# An antibody Fv against Staphylococcus oligoendopeptidase F

## The starting design and how it sits

The starting design is an antibody Fv whose heavy-chain and light-chain loops rest on a mostly helical part of oligoendopeptidase F from Staphylococcus. The structures here are models, so every effect on binding is a prediction rather than a measurement.

Target sequence: MGLNNIFKDDEAFEAAFKEVENELGKEEQFKGHIGDSAETLYNALELEDTLGTKLEKYNVYAHLKQDQDTTNDKYTGMESRAHQLIIKFSSAWSFLVPEIYKLMKIKFNHL

Starting design: VH: EVKLVESGPELKKPGETVKISCKASGFNFRFFPINWVKQAPGKGLKWMGWILVALGKPTYADDFKGRFAFSLETSASTAYLQINNLKNEDTATYFCARQPIDDPVMDYWGQGTTLTVSS VL: DIVMTQAPATLSVTPGDRVSLSCRASQSVDNDRYWYQQKSHESPRLLLKYNSQLASGIPSRFSGSGSGSDFTLTINSVEPEDVGMYYCQNQYGLTVTFGGGTKLEIK

Predicted complex (target, then binder):
Amino acid sequence: MGLNNIFKDDEAFEAAFKEVENELGKEEQFKGHIGDSAETLYNALELEDTLGTKLEKYNVYAHLKQDQDTTNDKYTGMESRAHQLIIKFSSAWSFLVPEIYKLMKIKFNHL
Amino acid sequence: EVKLVESGPELKKPGETVKISCKASGFNFRFFPINWVKQAPGKGLKWMGWILVALGKPTYADDFKGRFAFSLETSASTAYLQINNLKNEDTATYFCARQPIDDPVMDYWGQGTTLTVSS
Amino acid sequence: DIVMTQAPATLSVTPGDRVSLSCRASQSVDNDRYWYQQKSHESPRLLLKYNSQLASGIPSRFSGSGSGSDFTLTINSVEPEDVGMYYCQNQYGLTVTFGGGTKLEIK
């Protein structure tokens, strides 16, 4: 229930999806800088959370549309694109945990 | 006015589940890992692990990998400790404690939750 | 894992005494030495961090020292309110370890 609670229609989905695609790359301003200030950490966490939440909505919408019409290749394509964008997002933000650990002064004597 | 307020005492039987809450106020909850510490009656402090609130990422001490789970309700500034399949040796006071993101210490502690597990 | 050993298990003292509580790590530790106080029926309280830095609000009669695997909490002139348990702590990698504790009591 409530596909309209996520997006009004497929075109609203596509517009919002494109917004997030355009925002990938903004994480570059934080790489190497997580420990610079509380403000820098806060802004990185907020952007990561905002984009992650939007991507989850895309995945839910595409999956529910596919469930309603299992024969429509458009919705299989939407679900595939949402998954690919989630992978790109995860790769782009992979610096975050290591830099937080460095800020926490966690010492690793592995090598 | 930093405060950590834990849920009240629990009396349980072996095999049951308990969920202890730790409600934070007076600071930005997302910036501070929350540690959990066990103290059995008459015994010392034993670190159970922490949760990175910012990422919802728990880390468990070796002795607490299994029946123990840390979780969050970030909108309520609350951390949770769940213990499944309770055993008599789980009888203890359980503390939550705040850790500054850039300092490996526990600077503010909850009042502790007493758990008694008996047949 | 680092094992933290505290000695003695109990110290009985008179107010005004200078006392030292010992903690030994199973391997050498740098500044990763921390001390907590726990009074009866209370939560622990941070006393010292990085071996010798007093936590906020801690009286100057408390001090820390040590090197290698050994570190010491000293109370220069014990007061009656100092009765309680004292725990040392270390962090190594993702692991936090406490000592077994030393009980401080008044004769």
């Amino acid at each position: 229930m409530g596909l309209n609670n996520i997006f009004k229609d497929d075109e609203a989905f596509e517009a919002a999806f494109k917004e997030v695609e355009n925002e990938l790359g903004k994480e570059e301003q934080f790489k190497g800088h997580i420990g610079d200030s509380a403000e820098t950490l806060y802004n990185a966490l907020e952007l990561e959370d905002t984009l992650g939440t939007k991507l989850e909505k895309y995945n839910v919408y595409a999956h529910l549309k596919q469930d309603q019409d299992t024969t429509n290749d458009k919705y299989t394509g939407m679900e595939s694109r949402a998954h690919q964008l989630i992978i790109k997002f995860s790769s782009a933000w992979s610096f975050l945990v290591p830099e937080i650990y460095k800020l926490m002064k966690i010492k690793f004597n592995h090598l | 006015e930093v405060k950590l307020v834990e849920s009240g005492p629990e009396l349980k039987k072996p095999g049951e589940t308990v969920k202890i809450s730790c409600k934070a106020s007076g600071f930005n909850f997302r910036f501070f890992p929350i540690n959990w510490v066990k103290q059995a009656p008459g015994k010392g402090l034993k670190w159970m692990g922490w949760i990175l609130v910012a990422l919802g990422k728990p880390t468990y001490a070796d002795d607490f990998k299994g029946r123990f789970a840390f979780s969050l309700e970030t909108s309520a500034s609350t951390a949770y400790l769940q213990i499944n399949n309770l055993k008599n040796e789980d009888t203890a006071t359980y503390f939550c404690a705040r850790q500054p993101i850039d300092d490996p210490v526990m600077d503010y502690w909850g009042q502790g939750t007493t758990l008694t597990v008996s047949s | 894992d680092i094992v933290m050993t505290q000695a003695p298990a109990t110290l009985s003292v008179t107010p005004g005494d200078r006392v030292s509580l010992s903690c030994r790590a199973s391997q050498s530790v740098d500044n990763d030495r921390y001390w907590y106080q726990q009074k009866s029926h209370e939560s622990p309280r941070l006393l010292l961090k990085y071996n010798s830095q007093l936590a906020s609000g801690i009286p100057s009669r408390f001090s820390g020292s040590g090197s290698g695997s050994d570190f010491t909490l000293t109370i220069n002139s014990v007061e009656p309110e100092d009765v309680g348990m004292y725990y040392c702590q270390n962090q190594y990698g993702l692991t936090v370890t406490f000592g077994g504790g030393t009980k401080l009591e008044i004769k």

Residues are numbered sequentially along each chain, not by an antibody numbering scheme.

On one target helix, heavy-chain Arg30 forms a salt bridge with Glu46, heavy-chain Phe31 lies against Leu41 and Tyr42, and heavy-chain Ala54 and Leu55 meet Leu45. CDR-H2 and CDR-H3 cover a greasy stretch that includes target Val97, Ile100, Leu103 and Met104. The light chain holds the target's C-terminal end, with light-chain Leu94 against target Tyr101, Ile106 and Phe108.

Each trial mutates the running best, initially this design, and is compared with it.

## The heavy-chain loops on the target helices

Q: In trial 1, would heavy-chain Lys57 to Trp with heavy-chain Pro104 to Trp be a step backward?

A: Yes, predicted binding worsens greatly, and the starting design stays. Lys57 in CDR-H2 rested on target Val97, and Pro104 in CDR-H3 grazed target Lys105. The variant has no reliable modelled pose. Two bulky rings may be too much to accommodate, but neither can be singled out.

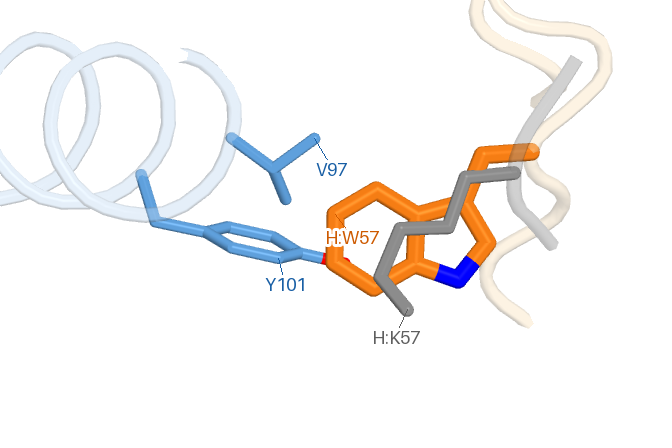
Heavy-chain Lys57 to Trp near target Val97 and Tyr101, with the old side chain gray, the new one orange and target residues blue. Each close-up shows one of several predicted models, with close polar atoms joined by dashes; the text goes by what most predictions agree on, which may be fewer bonds.

Q: In trial 2, is binding lower or higher after heavy-chain Leu55 to Tyr and Lys57 to Ile?

A: Neither; it is predicted to be essentially the same, and the starting design stays. Tyr55 keeps leucine's contacts with target Leu45 and Ile100, adds Val97 and hydrogen-bonds to Glu48. Ile57 lies on target Val97, as lysine did. The pose shifts, giving heavy-chain Arg30 a salt bridge to target Asp49 but costing heavy-chain Trp50, Leu52 and Ala54 some packing. Gains and losses may cancel.

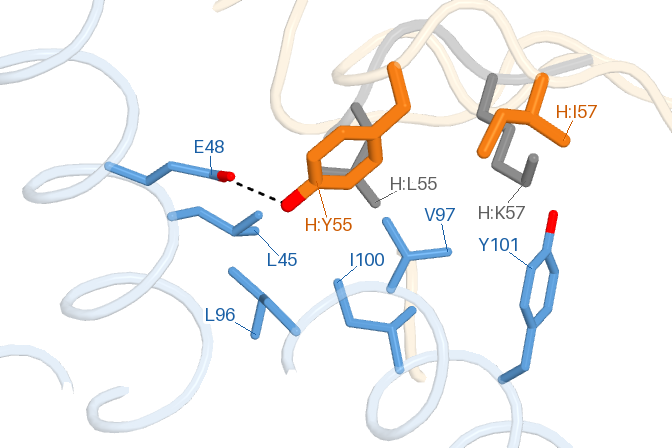
Heavy-chain Leu55 to Tyr and Lys57 to Ile, with target Leu45, Glu48, Leu96, Val97, Ile100 and Tyr101.

Q: In trial 3, do heavy-chain Phe31 to His and Lys57 to Ile bring stronger binding than the running best?

A: Yes, stronger binding is predicted, and both mutations are carried forward. In CDR-H1, His31 keeps target Tyr42 but gives up Leu41, which heavy-chain Ile101 picks up. Ile57 only brushes target Val97, while heavy-chain Arg30 gains packing on target Asp49. The smaller, polar ring may suit this partly acidic helix, though the credit belongs to the pair.

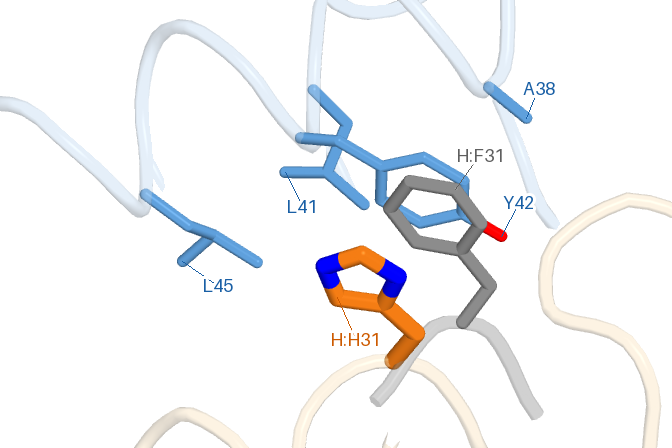
Heavy-chain Phe31 to His, with target Ala38, Leu41, Tyr42 and Leu45.

Q: In trial 4, are heavy-chain Leu55 to Tyr and Pro100 to Arg expected to enhance or reduce affinity?

A: They are expected to enhance it greatly, and both join the running best. Leu55, by now resting on target Leu96, becomes a tyrosine spanning target Leu45, Val97 and Ile100 and hydrogen-bonding to Glu48. Pro100 in CDR-H3 had no steady contact, and Arg100 just reaches target Ala38. The pose shifts, and heavy-chain Asn28 and His31 both hydrogen-bond to target Glu46.

Tyr55 made the same contacts in trial 2 without a net gain, so the benefit probably depends on the surrounding residues and the new pose.

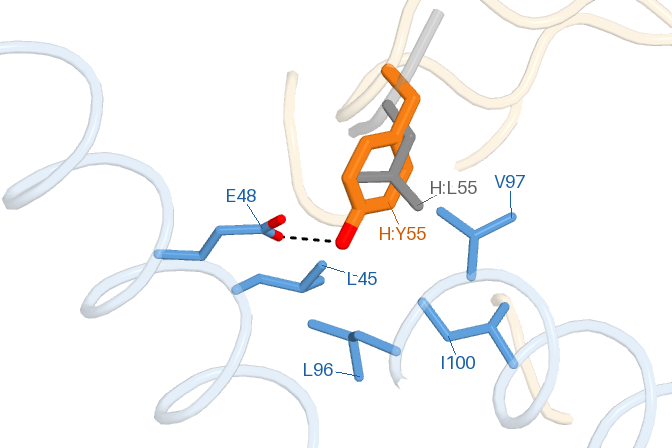
Heavy-chain Leu55 to Tyr, with target Leu45, Glu48, Leu96, Val97 and Ile100.

## Around the target's C-terminal stretch

Q: In trial 5, what is the binding consequence of heavy-chain Gln99 to Tyr with light-chain Asn31 to Asp?

A: Predicted binding is reduced, and the pair is dropped. Gln99 skimmed target Phe108, whereas Tyr99 presses on Met104. In CDR-L1, Asn31 lay against target Asn109, and Asp31 meets Leu111 instead. Light-chain Asp32 and Gly93 lose their hydrogen bonds to target His110 and Asn109, which may outweigh the new packing.

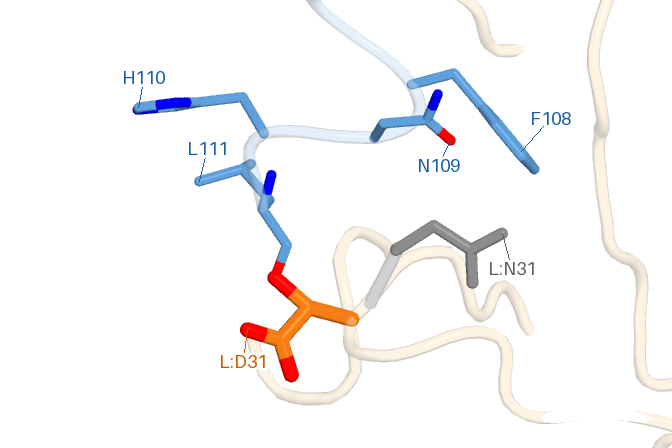
Light-chain Asn31 to Asp, with target Phe108, Asn109, His110 and Leu111.

Q: In trial 6, would heavy-chain Ile57 to Leu with light-chain Leu94 to Phe set this binder back?

A: Yes, modelled binding worsens, so neither is kept. Leu57 sits more firmly on target Val97 and Tyr101 than isoleucine did. In CDR-L3, Phe94 touches the same target residues as leucine: Tyr101, Met104, Lys105 and Phe108. The contacts do not explain the decline, although the rigid ring may fit less comfortably.

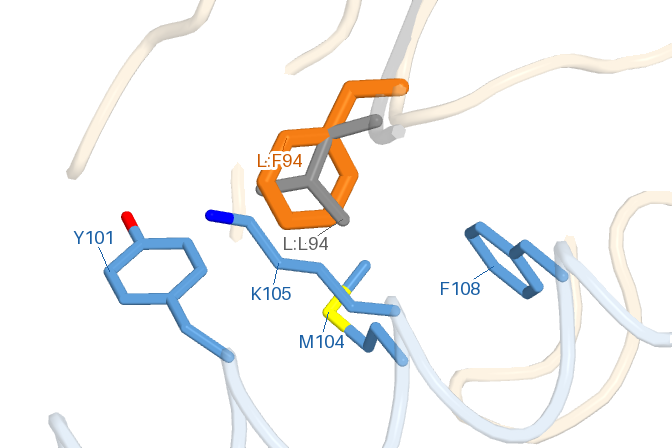
Light-chain Leu94 to Phe, with target Tyr101, Met104, Lys105 and Phe108.

## CDR-H1 and the light-chain loops

Q: In trial 7, is binding lower or higher after heavy-chain Arg30 to Ile and His31 to Thr?

A: It is predicted to be far lower, and the running best stands. Ile30 trades arginine's salt bridge to target Asp49 for packing on Leu45. Thr31 keeps target Tyr42 but loses histidine's packing and hydrogen bond with Glu46. Light-chain Leu94 also slips off target Lys105 and Phe108. Removing partners from both acidic residues is a likely cause.

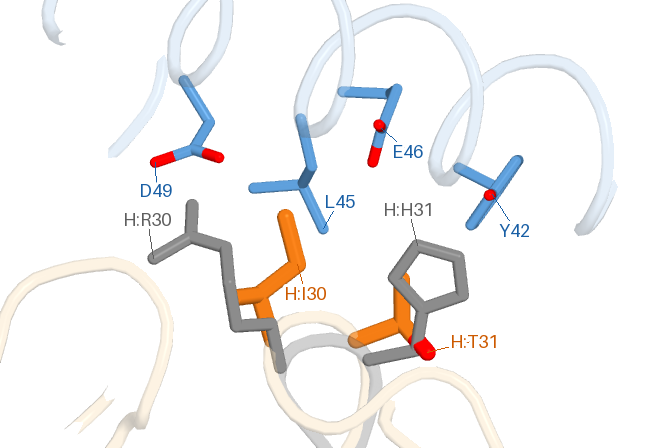
Heavy-chain Arg30 to Ile and His31 to Thr, with target Tyr42, Leu45, Glu46 and Asp49.

Q: In trial 8, do heavy-chain Phe32 to Asp and light-chain Asn31 to Tyr strengthen binding?

A: No, predicted binding weakens, and both are discarded. Phe32 hardly touched target Tyr42, and Asp32 hydrogen-bonds to it. Tyr31 lies against target Asn109, as asparagine did. However, heavy-chain Tyr55 loses target Ile100, and light-chain Leu94 loses target Phe108. Those losses, or an added negative charge near an acidic helix, may cost more than the new bond supplies.

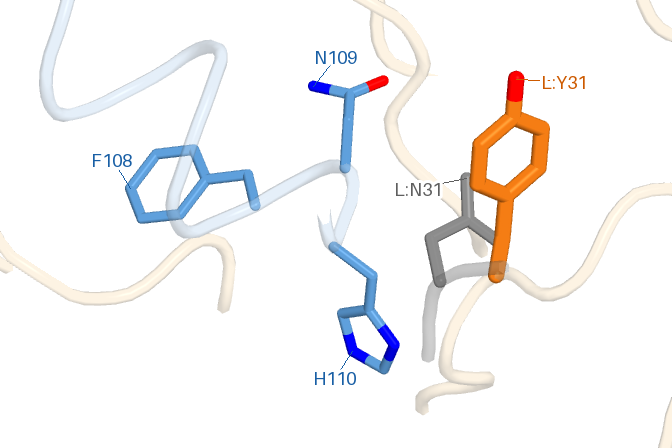
Light-chain Asn31 to Tyr, with target Phe108, Asn109 and His110.

Q: In trial 9, should heavy-chain Phe32 to Gly with light-chain Leu94 to Tyr enhance or reduce affinity?

A: The pair is expected to reduce it and is not kept. Gly32 gives up the faint contact with target Tyr42. Tyr94 replaces leucine's broad packing with a hydrogen bond to the backbone of target Tyr101. Together with trial 6, this suggests that the site prefers leucine to an aromatic ring, though both trials carry a second mutation.

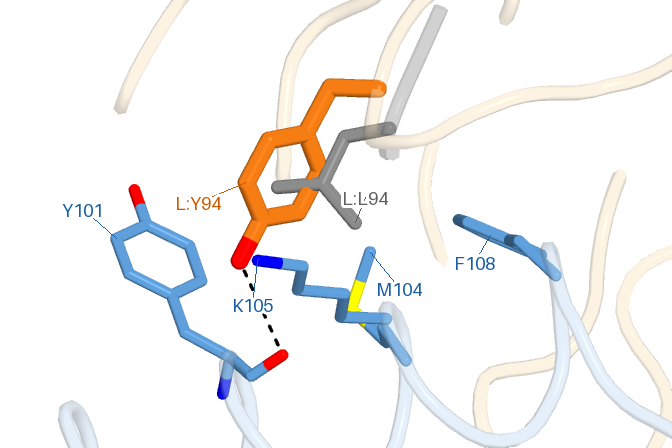
Light-chain Leu94 to Tyr, with target Tyr101, Met104, Lys105 and Phe108.

Q: In trial 10, what do heavy-chain Pro33 to Leu and light-chain Gln91 to Val do to binding?

A: They enhance predicted binding, and this variant becomes the running best. Pro33 had no steady contact, while Leu33 reaches target Met104. Val91 rests on target Phe108 as glutamine did, but without a polar amide. Heavy-chain Leu52 also gains target Tyr101. Both mutations put aliphatic side chains against greasy residues, a plausible reason for their joint gain.

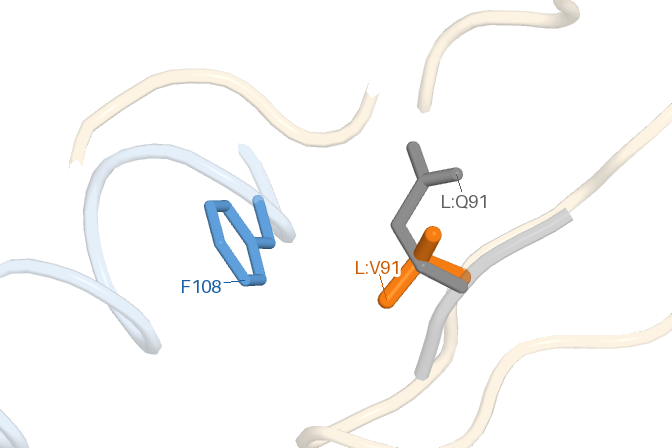
Light-chain Gln91 to Val, with target Phe108.

## CDR-L1 and the heavy-chain loops

Q: In trial 11, would heavy-chain Asp102 to Tyr with light-chain Asp32 to Gly be a step backward?

A: No, the prediction is more like standing still, and the running best stays. Asp102 only grazed the target, whereas Tyr102 lies against target Ala38 and Tyr42 and hydrogen-bonds to the latter. Gly32 loses aspartate's packing and hydrogen bond with target His110. One change may offset the other.

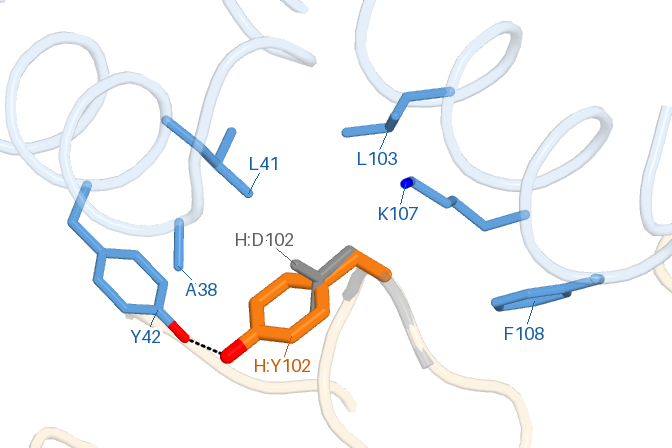
Heavy-chain Asp102 to Tyr, with target Ala38, Leu41, Tyr42, Leu103, Lys107 and Phe108.

Q: In trial 12, is binding lower or higher after heavy-chain Tyr55 to Lys and light-chain Asn31 to Tyr?

A: Neither; modelled binding is about level, and nothing is carried forward. Lys55 swaps the hydrogen bond to target Glu48 for a salt bridge and keeps Val97, but loses Leu45 and Ile100. Tyr31 firms up a faint contact with target Asn109. Charge pairing may compensate for lost packing. Light-chain Tyr31 causes no evident harm here, pointing tentatively to heavy-chain Asp32 as the problem in trial 8.

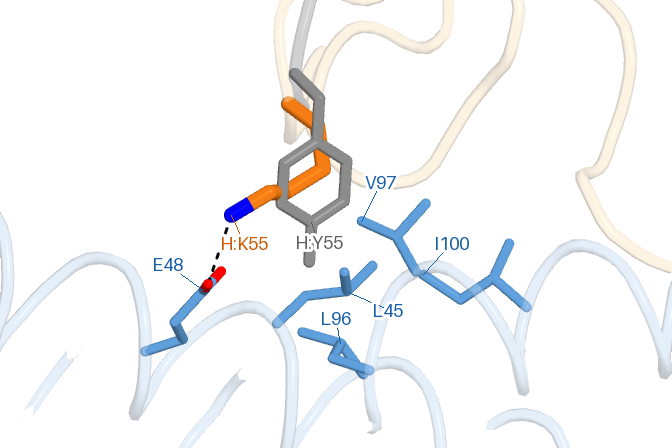
Heavy-chain Tyr55 to Lys, with target Leu45, Glu48, Leu96, Val97 and Ile100.

Q: In trial 13, do heavy-chain Phe32 to Pro and light-chain Asn31 to Gln outbind the running best?

A: No, predicted binding roughly matches it, so it stays. Pro32 loses the slight touch on target Tyr42, and Gln31, like asparagine, only skims target Asn109. Both positions are at the fringe of the interface, which may explain the tolerance.

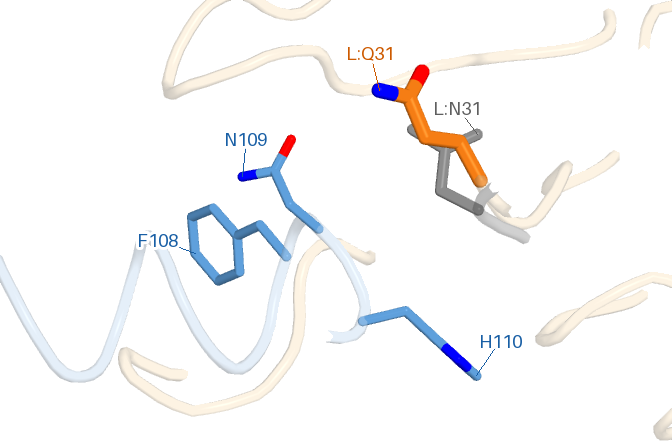
Light-chain Asn31 to Gln, with target Phe108, Asn109 and His110.

Q: In trial 14, are heavy-chain His31 to Tyr and light-chain Asp30 to Tyr expected to enhance or reduce affinity?

A: They are expected to do neither and are not adopted. Tyr31 reproduces histidine's packing on target Tyr42 and Glu46 and its hydrogen bond to Glu46, suggesting that either polar ring serves. Light-chain Asp30 brushed target Asn109 and His110, and Tyr30 has no steady contact.

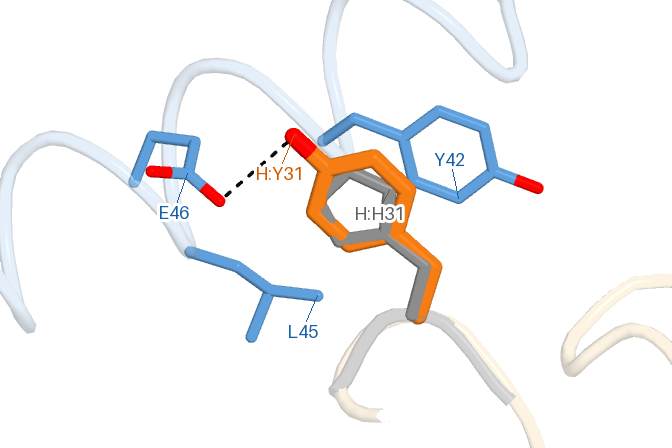
Heavy-chain His31 to Tyr, with target Tyr42, Leu45 and Glu46.

## CDR-H3, CDR-L3 and their neighbours

Q: In trial 15, how does binding respond to heavy-chain Phe32 to His and Asp102 to Ala?

A: It is predicted to be essentially unaltered, and the running best stands. His32 loses the marginal contact with target Tyr42. Ala102 settles on target Leu103, which aspartate only grazed, while heavy-chain Leu33 loses target Met104. These small changes may balance.

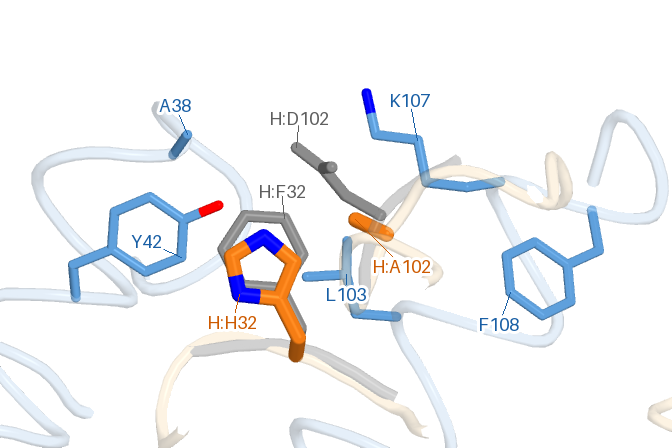
Heavy-chain Asp102 to Ala and Phe32 to His, with target Ala38, Tyr42, Leu103, Lys107 and Phe108.

Q: In trial 16, would heavy-chain Asp103 to Trp with light-chain Gly93 to Pro be a step backward?

A: No, predicted binding holds about steady, and neither is kept. Trp103, despite its size, only brushes target Phe108, as aspartate did. Pro93 retains glycine's backbone hydrogen bond to target Asn109, so that bond does not appear to require glycine.

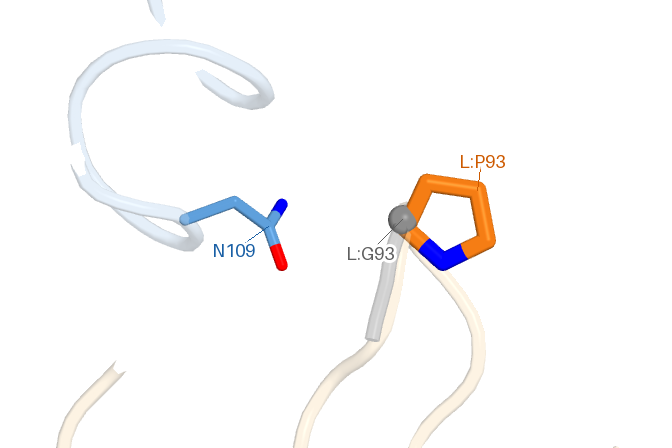
Light-chain Gly93 to Pro, with target Asn109.

Q: In trial 17, is binding lower or higher after heavy-chain Arg30 to Tyr and His31 to Leu?

A: It is lower in the model, and both are dropped. Tyr30 lies against target Leu45 and Asp49 but cannot replace arginine's salt bridges to Glu46 and Asp49. Leu31 covers target Tyr42, Leu45 and Glu46 without histidine's hydrogen bond. Heavy-chain Leu33 also loses target Met104. As in trial 7, packing seems a poor substitute for polar partners here.

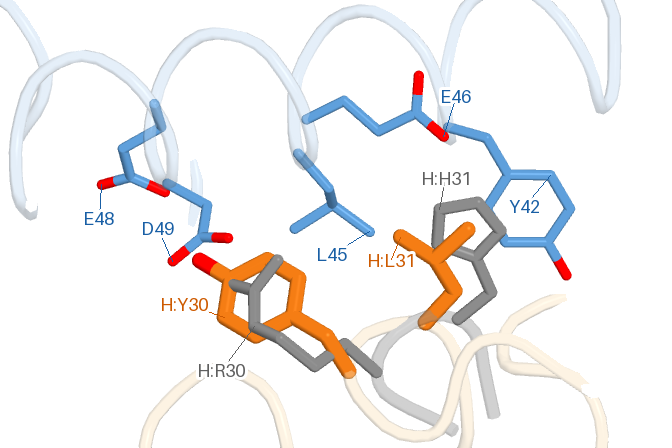
Heavy-chain Arg30 to Tyr and His31 to Leu, with target Tyr42, Leu45, Glu46, Glu48 and Asp49.

Q: In trial 18, do heavy-chain Ala54 to Ser and light-chain Val91 to Ala bring stronger binding?

A: No, computed binding weakens, and the running best stays. Ser54 skims target Leu45, as alanine did, and Ala91 still meets target Phe108 with a smaller side chain. Heavy-chain Tyr55 loses packing on target Leu45 and Glu48, and heavy-chain Leu52 loses target Tyr101. A looser fit at either site could be responsible.

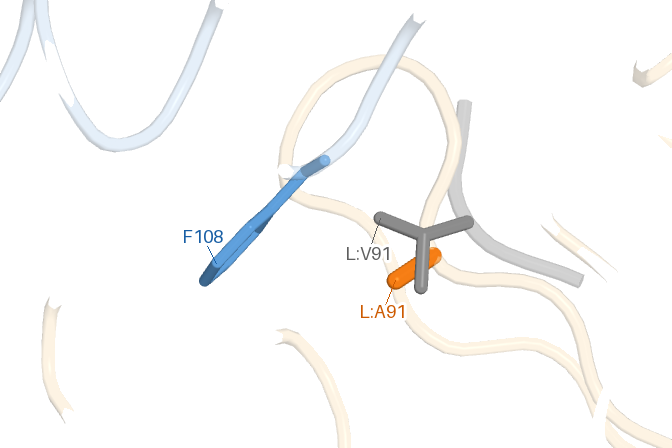
Light-chain Val91 to Ala, with target Phe108.

## The complete interface

The overall best is the design from trial 10. It carries heavy-chain Phe31 to His, Pro33 to Leu, Leu55 to Tyr, Lys57 to Ile and Pro100 to Arg, plus light-chain Gln91 to Val. Its interface is modelled with confidence, and its predicted binding is far better than the starting design's.

Final design: VH: EVKLVESGPELKKPGETVKISCKASGFNFRHFLINWVKQAPGKGLKWMGWILVAYGIPTYADDFKGRFAFSLETSASTAYLQINNLKNEDTATYFCARQRIDDPVMDYWGQGTTLTVSS VL: DIVMTQAPATLSVTPGDRVSLSCRASQSVDNDRYWYQQKSHESPRLLLKYNSQLASGIPSRFSGSGSGSDFTLTINSVEPEDVGMYYCQNVYGLTVTFGGGTKLEIK

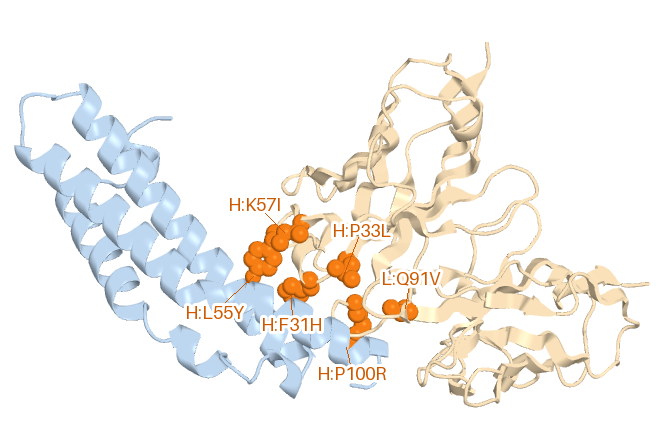
The whole final complex, with the target pale blue, the binder pale orange and side chains that differ from the start as orange spheres.

## What this target wants from a binder

At the acidic helix, the predictions favor polar partners: heavy-chain Arg30 for target Glu46 and Asp49, and a hydrogen-bonding ring, His or Tyr, at heavy-chain 31 for target Tyr42 and Glu46. Heavy-chain 55 suits a side chain that combines packing with a polar tip for target Glu48, as Tyr does and Lys apparently can.

Around target Tyr101, Met104 and Phe108, they favor hydrophobic packing from heavy-chain Leu33, Trp50, Leu52, Ile101 and Pro104 and light-chain Val91 and Leu94. Light-chain Asp32 and the backbone of light-chain Gly93 add hydrogen bonds to target His110 and Asn109. Light-chain 30 and 31 and heavy-chain 102 and 103 accept some substitutions without a predicted gain.

Since the mutations came in pairs, the warnings are inferences. The predictions argue against stripping the polar partners from heavy-chain 30 and 31, placing tryptophans at both heavy-chain 57 and 104, and putting an aromatic ring at light-chain 94. Less clearly, they disfavor Asp at heavy-chain 32 and shrinking light-chain Val91.